Student: How does an antibody grip a largely helical surface where acidic side chains lie among arginines and exposed hydrophobic groups? The target is the transcription modulator YdgT from Edwardsiella, and the binder is an antibody Fv.

Target: MNVDEFLHKFRKVNNSDSLEKLFDHLNYSLHDERDIINMYRAADHRRAELVSGGRLFDVGCVPKEIWHYVV

Starting design: VH: QVQLVQSGAEVKKPGASVKVSCKASGYIFTYYNINWMRQAPGQGLEWMGWISTSSGSTTYADKFQGRVTFTLDTSISTAYMELSRLRSDDTAVYYCARSRPHSKASRFDKWGQGTLVTVSS VL: DVVMTQSPLSLPVTLGQPASISCRSSQSLLTSTGFTFLHWYLQKPGQSPQLLIYLASVPVWGVPDRFSGSGSGTDFTLKISRVEAEDVGVYYCMQDLQTPFTFGQGTKLEIK

Computed backbone of the complex, before any changes:
């Protein structure tokens, strides 16, 4: 499962509490390294969307200022 | 915006104690653990331990066991680090950083601004 | 404790040129599940550290494409394909395979 497919799953929830519960479920249930890494990347992307008032961004298109102090 | 804001710089004498606060905002505090690191002048980073924000369970690096205590006040989303019996070689900048529990990586993705603690006679 | 050793400790680089930083661990950071518990941080002058790369090779969102991480087991590399002025600071590798979590000594990157 790629990053976009996991992001679609995370977009079915609209608040941080539900997001983090889904993250915990996936983190427990996934076993393949690539799936887990892609899930982590999608979760981070969705976290950025939720702190931006729920705005949706294409994968990799979250503005740098949202990532605050990343680089 | 996710933030960790630490208390201000402290000047202490040897033998005293210091308590540094770390206030979280912009996220659900109990979903992330708080780690404590320090950095002595001109030196690298040193991990001191962590506290679970959901349970209050602590892990201390052996070097600090018996001198450091981590505590929480979850009602104000704040973690505390208290270091006792201070020595001059405890002079450092102290950092808090969050990490997501049950992740395959302890990613310290947000850090506080640091708190300078100076221990001098 | 897992000892993390970085080289070089000082890295002067000409703008636009590549840079490479090495990190070695005293024991393997690769688990049977395929994860490598090695991470890279940058501390820019006067700032707190920032996570750049986790699990040896996974970039954090917003980190420029010029940064890449590689390695497995005990030998790891951070590469910057073309150094920019904003890349100045101290780079640390860190392991979280076991407690205490430990950092390398740091590599100070500066523009010459």
């Amino acid at each position: 499962m790629n990053v976009d497919e996991f992001l679609h799953k995370f977009r079915k929830v609209n608040n941080s509490d539900s997001l983090e519960k889904l993250f915990d479920h996936l983190n427990y249930s996934l076993h393949d390294e690539r799936d887990i890494i892609n899930m982590y990347r999608a979760a981070d992307h969705r976290r950025a969307e939720l702190v931006s008032g729920g705005r949706l961004f294409d994968v990799g298109c979250v503005p740098k200022e949202i990532w605050h102090y990343v680089v | 915006q996710v933030q960790l804001v630490q208390s201000g710089a402290e000047v202490k004498k040897p033998g005293a104690s210091v308590k540094v606060s770390c206030k979280a905002s912009g996220y659900i505090f109990t979903y992330y653990n708080i780690n404590w690191m320090r950095q002595a002048p001109g030196q690298g980073l040193e991990w001191m331990g962590w506290i679970s924000t959901s349970s209050g369970s602590t892990t201390y690096a052996d070097k600090f066991q018996g001198r450091v205590t981590f505590t929480l006040d979850t009602s104000i989303s704040t973690a505390y680090m208290e270091l006792s019996r201070l020595r001059s070689d405890d002079t450092a900048v102290y950092y808090c950083a969050r990490s997501r529990p049950h992740s395959k990586a302890s990613r310290f993705d947000k850090w506080g601004q640091g708190t300078l603690v100076t221990v001098s006679s | 404790d897992v000892v993390m050793t970085q080289s070089p400790l000082s890295l002067p680089v000409t703008l636009g040129q590549p840079a490479s930083i090495s990190c070695r661990s005293s024991q393997s950071l690769l688990t049977s599940t395929g994860f490598t518990f090695l991470h890279w941080y940058l501390q820019k002058p006067g700032q707190s550290p920032q996570l750049l790369i986790y699990l040896a090779s996974v970039p954090v969102w917003g980190v420029p494409d010029r940064f890449s991480g590689s390695g497995s087991g005990t030998d790891f590399t951070l590469k910057i394909s073309r150094v920019e002025a904003e890349d100045v600071g101290v780079y640390y590798c860190m392991q979280d395979l076991q407690t205490p979590f430990t950092f390398g000594q740091g590599t100070k990157l500066e523009i010459k």

Tutor: It has to pair charges and cover greasy patches together. Numbering sequentially along each chain, heavy-chain Arg100 starts out paired with target Glu20 and Asp24, while light-chain Trp61 lies against target Arg41 and Trp67. All structures and binding changes here are computed predictions, not observations. Each round modifies the best design so far, the parent.

Student: A colleague and I are debating light-chain Phe35 to Leu. Does it bind better or worse than the parent?

Tutor: Predicted binding is comparable, so the parent stays. Leucine keeps phenylalanine's packing against target Glu33 and Ile36 and adds Ile37, suggesting that a ring is dispensable. Target Tyr40 meanwhile trades packing with heavy-chain Lys104 for light-chain Leu55.

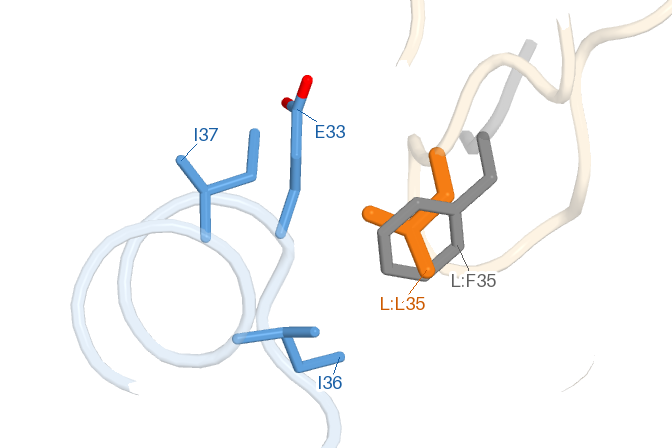
Light-chain Phe35 to Leu beside target Glu33, Ile36 and Ile37, with the old side chain gray, the new one orange and target residues blue. Throughout, dashed lines are the polar contacts of just the one model drawn; a bond that most other predictions lack is treated as absent in the text.

Student: What is the expected affinity change for light-chain Val60 to Leu?

Tutor: A predicted increase, making this the parent. Valine has no steady target contact, whereas leucine brushes target Asp44 and Val71. Its extra reach may help, though such faint contacts explain little.

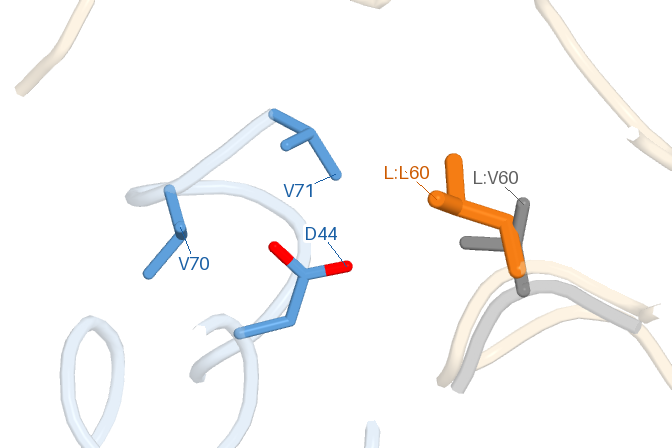
Light-chain Val60 to Leu, with target Asp44, Val70 and Val71.

Student: Would skipping heavy-chain Tyr31 to Ala and Ser103 to Phe, with light-chain Val58 to Thr, mean missing a better binder?

Tutor: No, predicted binding declines sharply. In the parent, Tyr31 hydrogen-bonds to target Asp17, Ser103 to target Tyr40, and Val58 rests against target Ile37 and Arg41. The variant cannot be placed reliably, so its contacts are unknown, and no single substitution can be blamed.

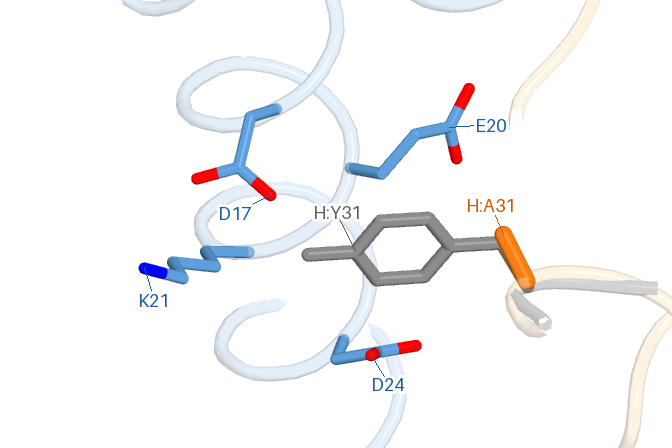
Heavy-chain Tyr31 to Ala, laid onto the parent's pose, with target Asp17, Glu20, Lys21 and Asp24.

Student: What happens to affinity with heavy-chain Thr30 to Lys and Ser52 to Asn?

Tutor: Predicted affinity rises, and both carry forward. Neither original residue holds a target contact, nor does Asn52, but Lys30 grazes target Asp17. Charge attraction is plausible, although the two substitutions are not separated.

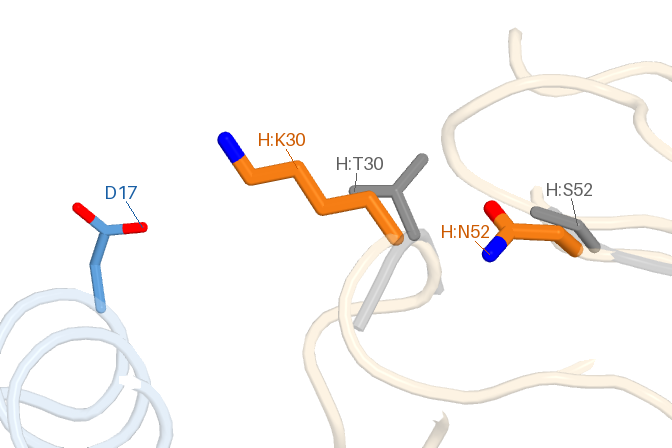
Heavy-chain Thr30 to Lys and Ser52 to Asn, with target Asp17.

Student: Imagine the parent with heavy-chain Arg100 to Ile, His102 to Phe and Lys104 to Asn. How does it compare?

Tutor: Its computed affinity is far lower. Ile100 sits against target Phe23 and Tyr40 but forfeits the salt bridges to Glu20 and Asp24. Phe102 loses hydrogen bonds to target Asn27 and Tyr28, and Asn104 lets go of target Ile36 and Tyr40. These losses apparently outweigh new contacts elsewhere.

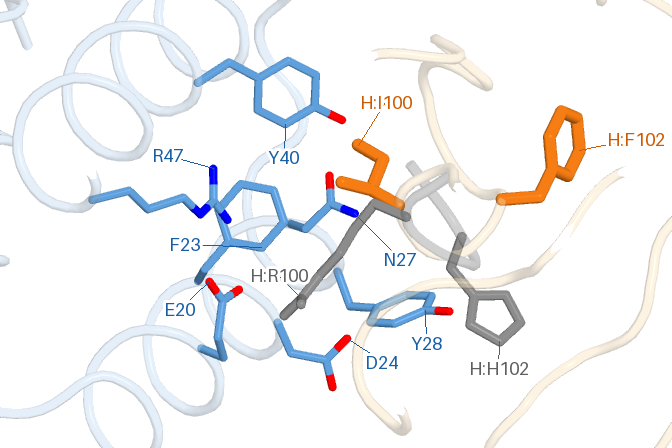
Heavy-chain Arg100 to Ile and His102 to Phe, with target Glu20, Phe23, Asp24, Asn27, Tyr28 and Tyr40.

Student: Is light-chain Gly34 to Tyr favourable or unfavourable?

Tutor: Neither; it is predicted to be neutral, and glycine stays. Both residues only skim target Glu33, so the ring seems to find nothing to hold.

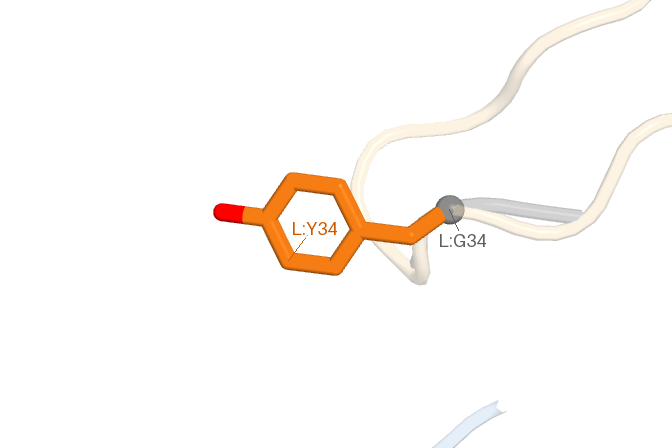
Light-chain Gly34 to Tyr, with no target residue near enough to draw.

Student: My colleague asks about heavy-chain Ser106 to Gln. What is your opinion?

Tutor: It is predicted to bind more strongly and becomes the parent. Neither residue at this CDR-H3 position steadily touches the target, so contacts leave the gain unexplained.

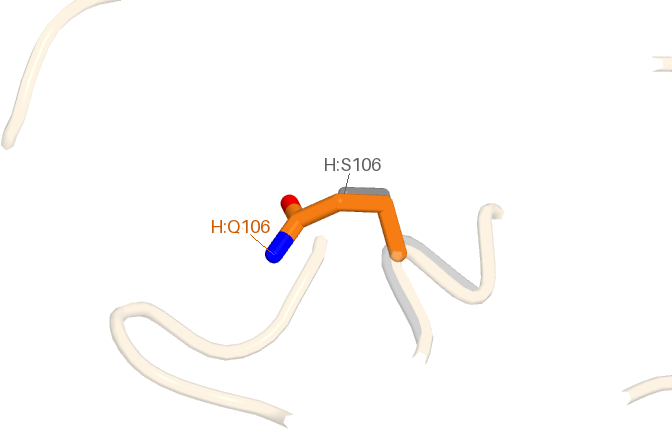
Heavy-chain Ser106 to Gln in close-up.

Student: What change should I expect from heavy-chain His102 to Tyr?

Tutor: None to speak of in the prediction, so histidine remains. Both hydrogen-bond to target Asn27 through their backbone, which may explain the tolerance.

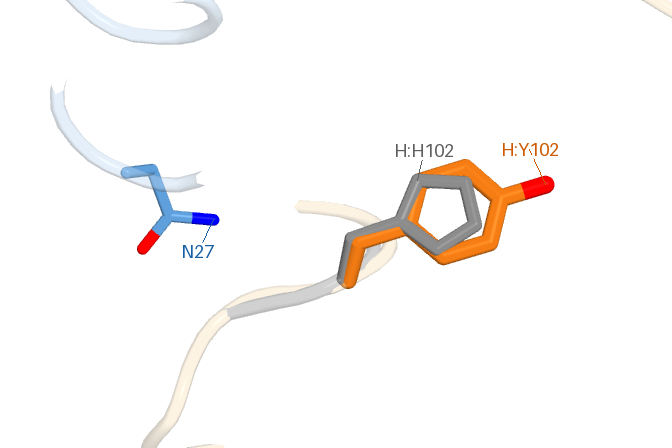
Heavy-chain His102 to Tyr, with target Asn27.

Student: Would skipping heavy-chain Phe108 to Leu, with light-chain Thr33 to Leu and Phe37 to Lys, mean missing a better binder?

Tutor: Yes, it is predicted to bind better, and all three join the parent. None of the old residues has a steady target contact, and afterwards only Leu33 brushes target His31. That hardly explains the gain, and the credit cannot be divided.

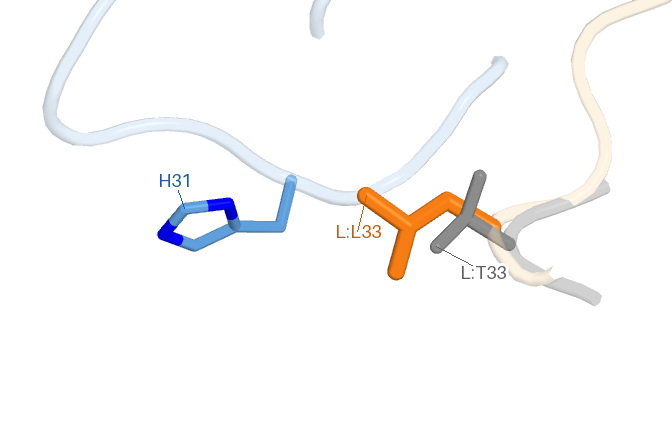
Light-chain Thr33 to Leu, with target His31.

Student: What happens when heavy-chain Asp109 to Glu is introduced?

Tutor: Modelled affinity holds steady, and aspartate stays. Glutamate gives up the packing against target Val71, which light-chain Leu60 takes over, perhaps compensating. Heavy-chain contacts with target Val70 and the Asn27 backbone also lapse.

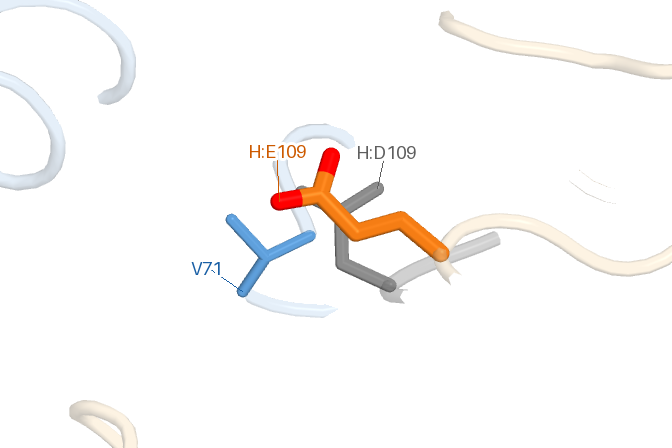
Heavy-chain Asp109 to Glu, with target Val71.

Student: Suppose a round combines heavy-chain Ser103 to Ile with light-chain Leu33 to Phe and Leu60 to Arg. How does affinity compare?

Tutor: It is predicted to be lower, so none is kept. Ile103 exchanges serine's hydrogen bond to target Tyr40 for packing against Phe23 and Tyr40. Phe33 loses the faint touch on target His31, while Arg60 settles against target Val71. The missing hydrogen bond may matter, but this round does not isolate it.

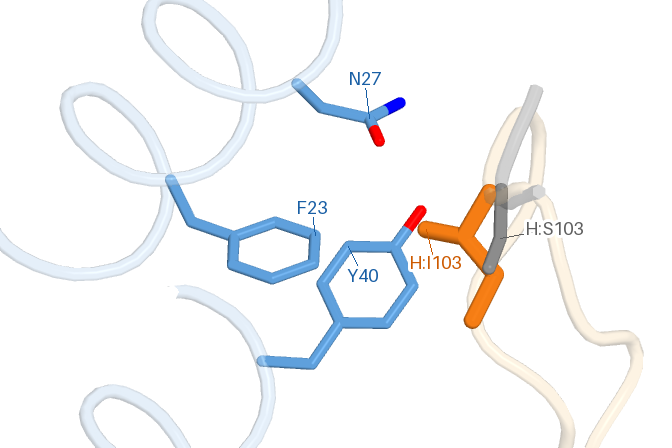
Heavy-chain Ser103 to Ile, with target Phe23, Asn27 and Tyr40.

Student: Is heavy-chain Arg100 to Gln favourable or unfavourable?

Tutor: Unfavourable, by prediction, so arginine stays. Glutamine still hydrogen-bonds to target Glu20 and meets Phe23, but being neutral it cannot form salt bridges with Glu20 and Asp24. Positive charge seems worthwhile here despite nearby target Arg47.

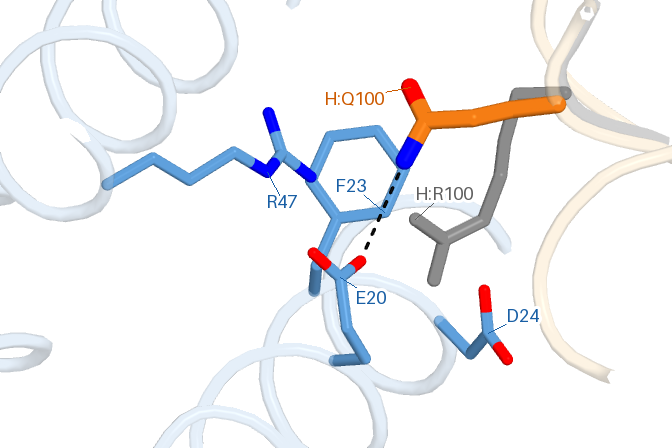
Heavy-chain Arg100 to Gln, with target Glu20, Phe23, Asp24 and Arg47.

Student: My colleague wonders about heavy-chain Arg100 to Lys with light-chain Trp61 to Tyr. Stronger or weaker?

Tutor: Predicted binding is weaker, and the parent stands. Lysine keeps both salt bridges but loses arginine's packing against target Glu20 and the hydrogen bond to its backbone. Tyr61 retains target Gly60 and Trp67 and bonds to the backbone of Cys61 and Val62, but abandons Arg41, Asp44 and Val59. Either substitution could be responsible.

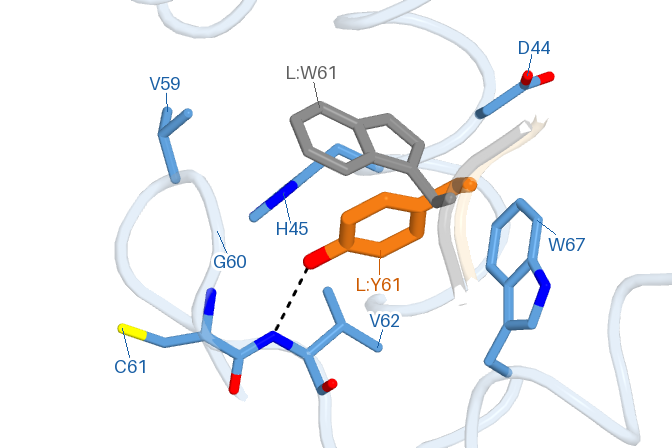
Light-chain Trp61 to Tyr, with target Asp44, Val59, Gly60, Cys61, Val62 and Trp67.

Student: What is expected from heavy-chain Tyr31 to Lys with light-chain Phe35 to Arg and Tyr54 to Asn?

Tutor: A large decrease in computed affinity. In the parent, Tyr31 engages target Asp17 and Glu20, Phe35 covers target Glu33 and Ile36, and framework Tyr54 grazes target Tyr40 and Arg41. No trustworthy arrangement emerges for the variant, so placing positive charges near acids is apparently not enough.

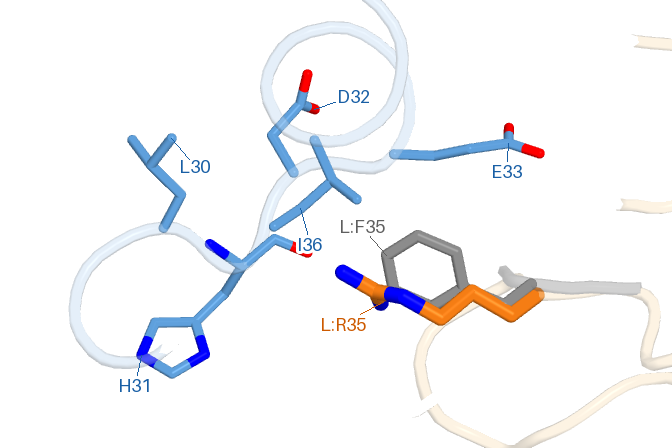
Light-chain Phe35 to Arg, laid onto the parent's pose, with target His31, Asp32, Glu33 and Ile36.

Student: Would I miss a better binder by leaving out light-chain Tyr54 to Arg on its own?

Tutor: No, predicted binding falls steeply, with no dependable model of the complex. Tyrosine's light contacts do not explain so large a loss. Arginine might be repelled by target Arg41, or the ring might support neighbouring binder loops.

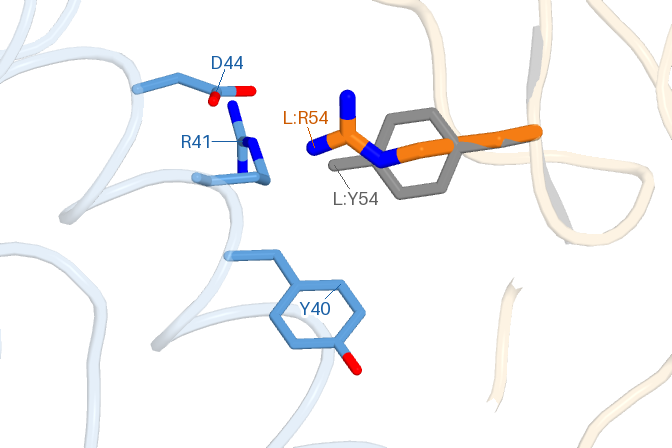
Light-chain Tyr54 to Arg, laid onto the parent's pose, with target Tyr40, Arg41 and Asp44.

Student: What does light-chain Gly34 to Val do to affinity?

Tutor: Predicted affinity holds steady, leaving the parent unchanged. Like glycine and tyrosine, valine merely skims target Glu33. Heavy-chain Lys104 loses its hydrogen bond to the target's Asn27 backbone at no evident cost.

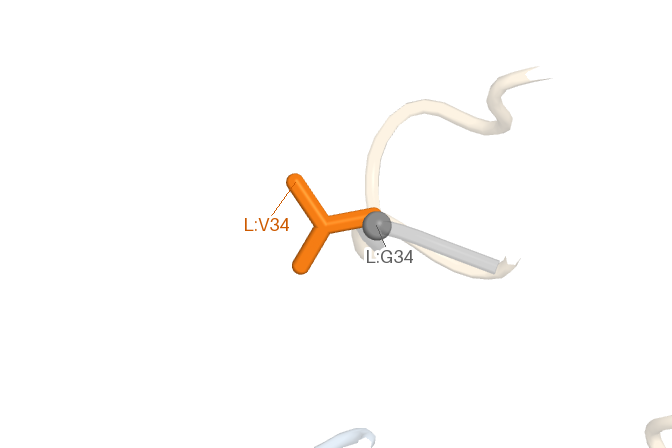
Light-chain Gly34 to Val in close-up.

Student: Imagine changing only heavy-chain Tyr31 to Trp. How does that compare?

Tutor: Modelled affinity is lower, so tyrosine stays. Tryptophan keeps a hydrogen bond to target Asp17 and spreads onto Lys21 and Asp24, but loses the bond to Asp17's backbone. Although heavy-chain Lys30 gains a salt bridge, light-chain Leu55 and Val58 lose packing against target Ile37 and Arg41, respectively. The larger ring may shift the whole fit.

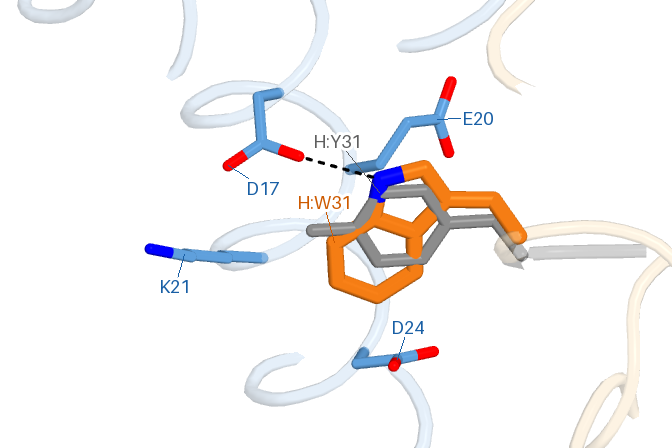
Heavy-chain Tyr31 to Trp, with target Asp17, Glu20, Lys21 and Asp24.

Student: Which design is best overall?

Tutor: The one carrying heavy-chain Lys30, Asn52, Gln106 and Leu108 with light-chain Leu33, Lys37 and Leu60. It is predicted to bind far better than the start, with a confidently modelled interface.

Final design: VH: QVQLVQSGAEVKKPGASVKVSCKASGYIFKYYNINWMRQAPGQGLEWMGWINTSSGSTTYADKFQGRVTFTLDTSISTAYMELSRLRSDDTAVYYCARSRPHSKAQRLDKWGQGTLVTVSS VL: DVVMTQSPLSLPVTLGQPASISCRSSQSLLTSLGFTKLHWYLQKPGQSPQLLIYLASVPLWGVPDRFSGSGSGTDFTLKISRVEAEDVGVYYCMQDLQTPFTFGQGTKLEIK

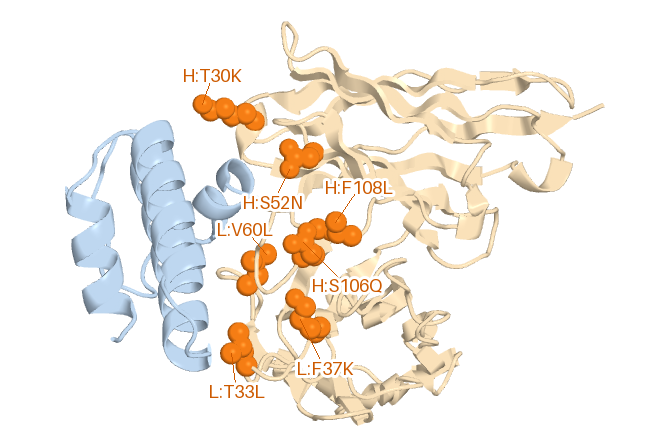
The final complex, with the target pale blue, the binder pale orange and side chains that differ from the start as orange spheres.

Student: What does this target want from a binder?

Tutor: On the heavy chain, the predictions favor arginine at 100 for target Glu20 and Asp24, and tyrosine over tryptophan at 31 for target Asp17. The best design also keeps Arg107 paired with target Asp44, and Ser103 and the Lys104 backbone hydrogen-bonded to target Tyr40.

On the light chain, they favor keeping Tyr54, the broad ring of Trp61 against target Arg41 and Trp67, and hydrophobic residues at 35, 55 and 58 over target Ile36 and Ile37. Light-chain position 34 tolerates added bulk without benefit.

The predicted gains come from positions with little or no direct contact, so explore those. Avoid neutralising heavy-chain Arg100, putting arginine at light-chain 54, or replacing several contacting residues at once.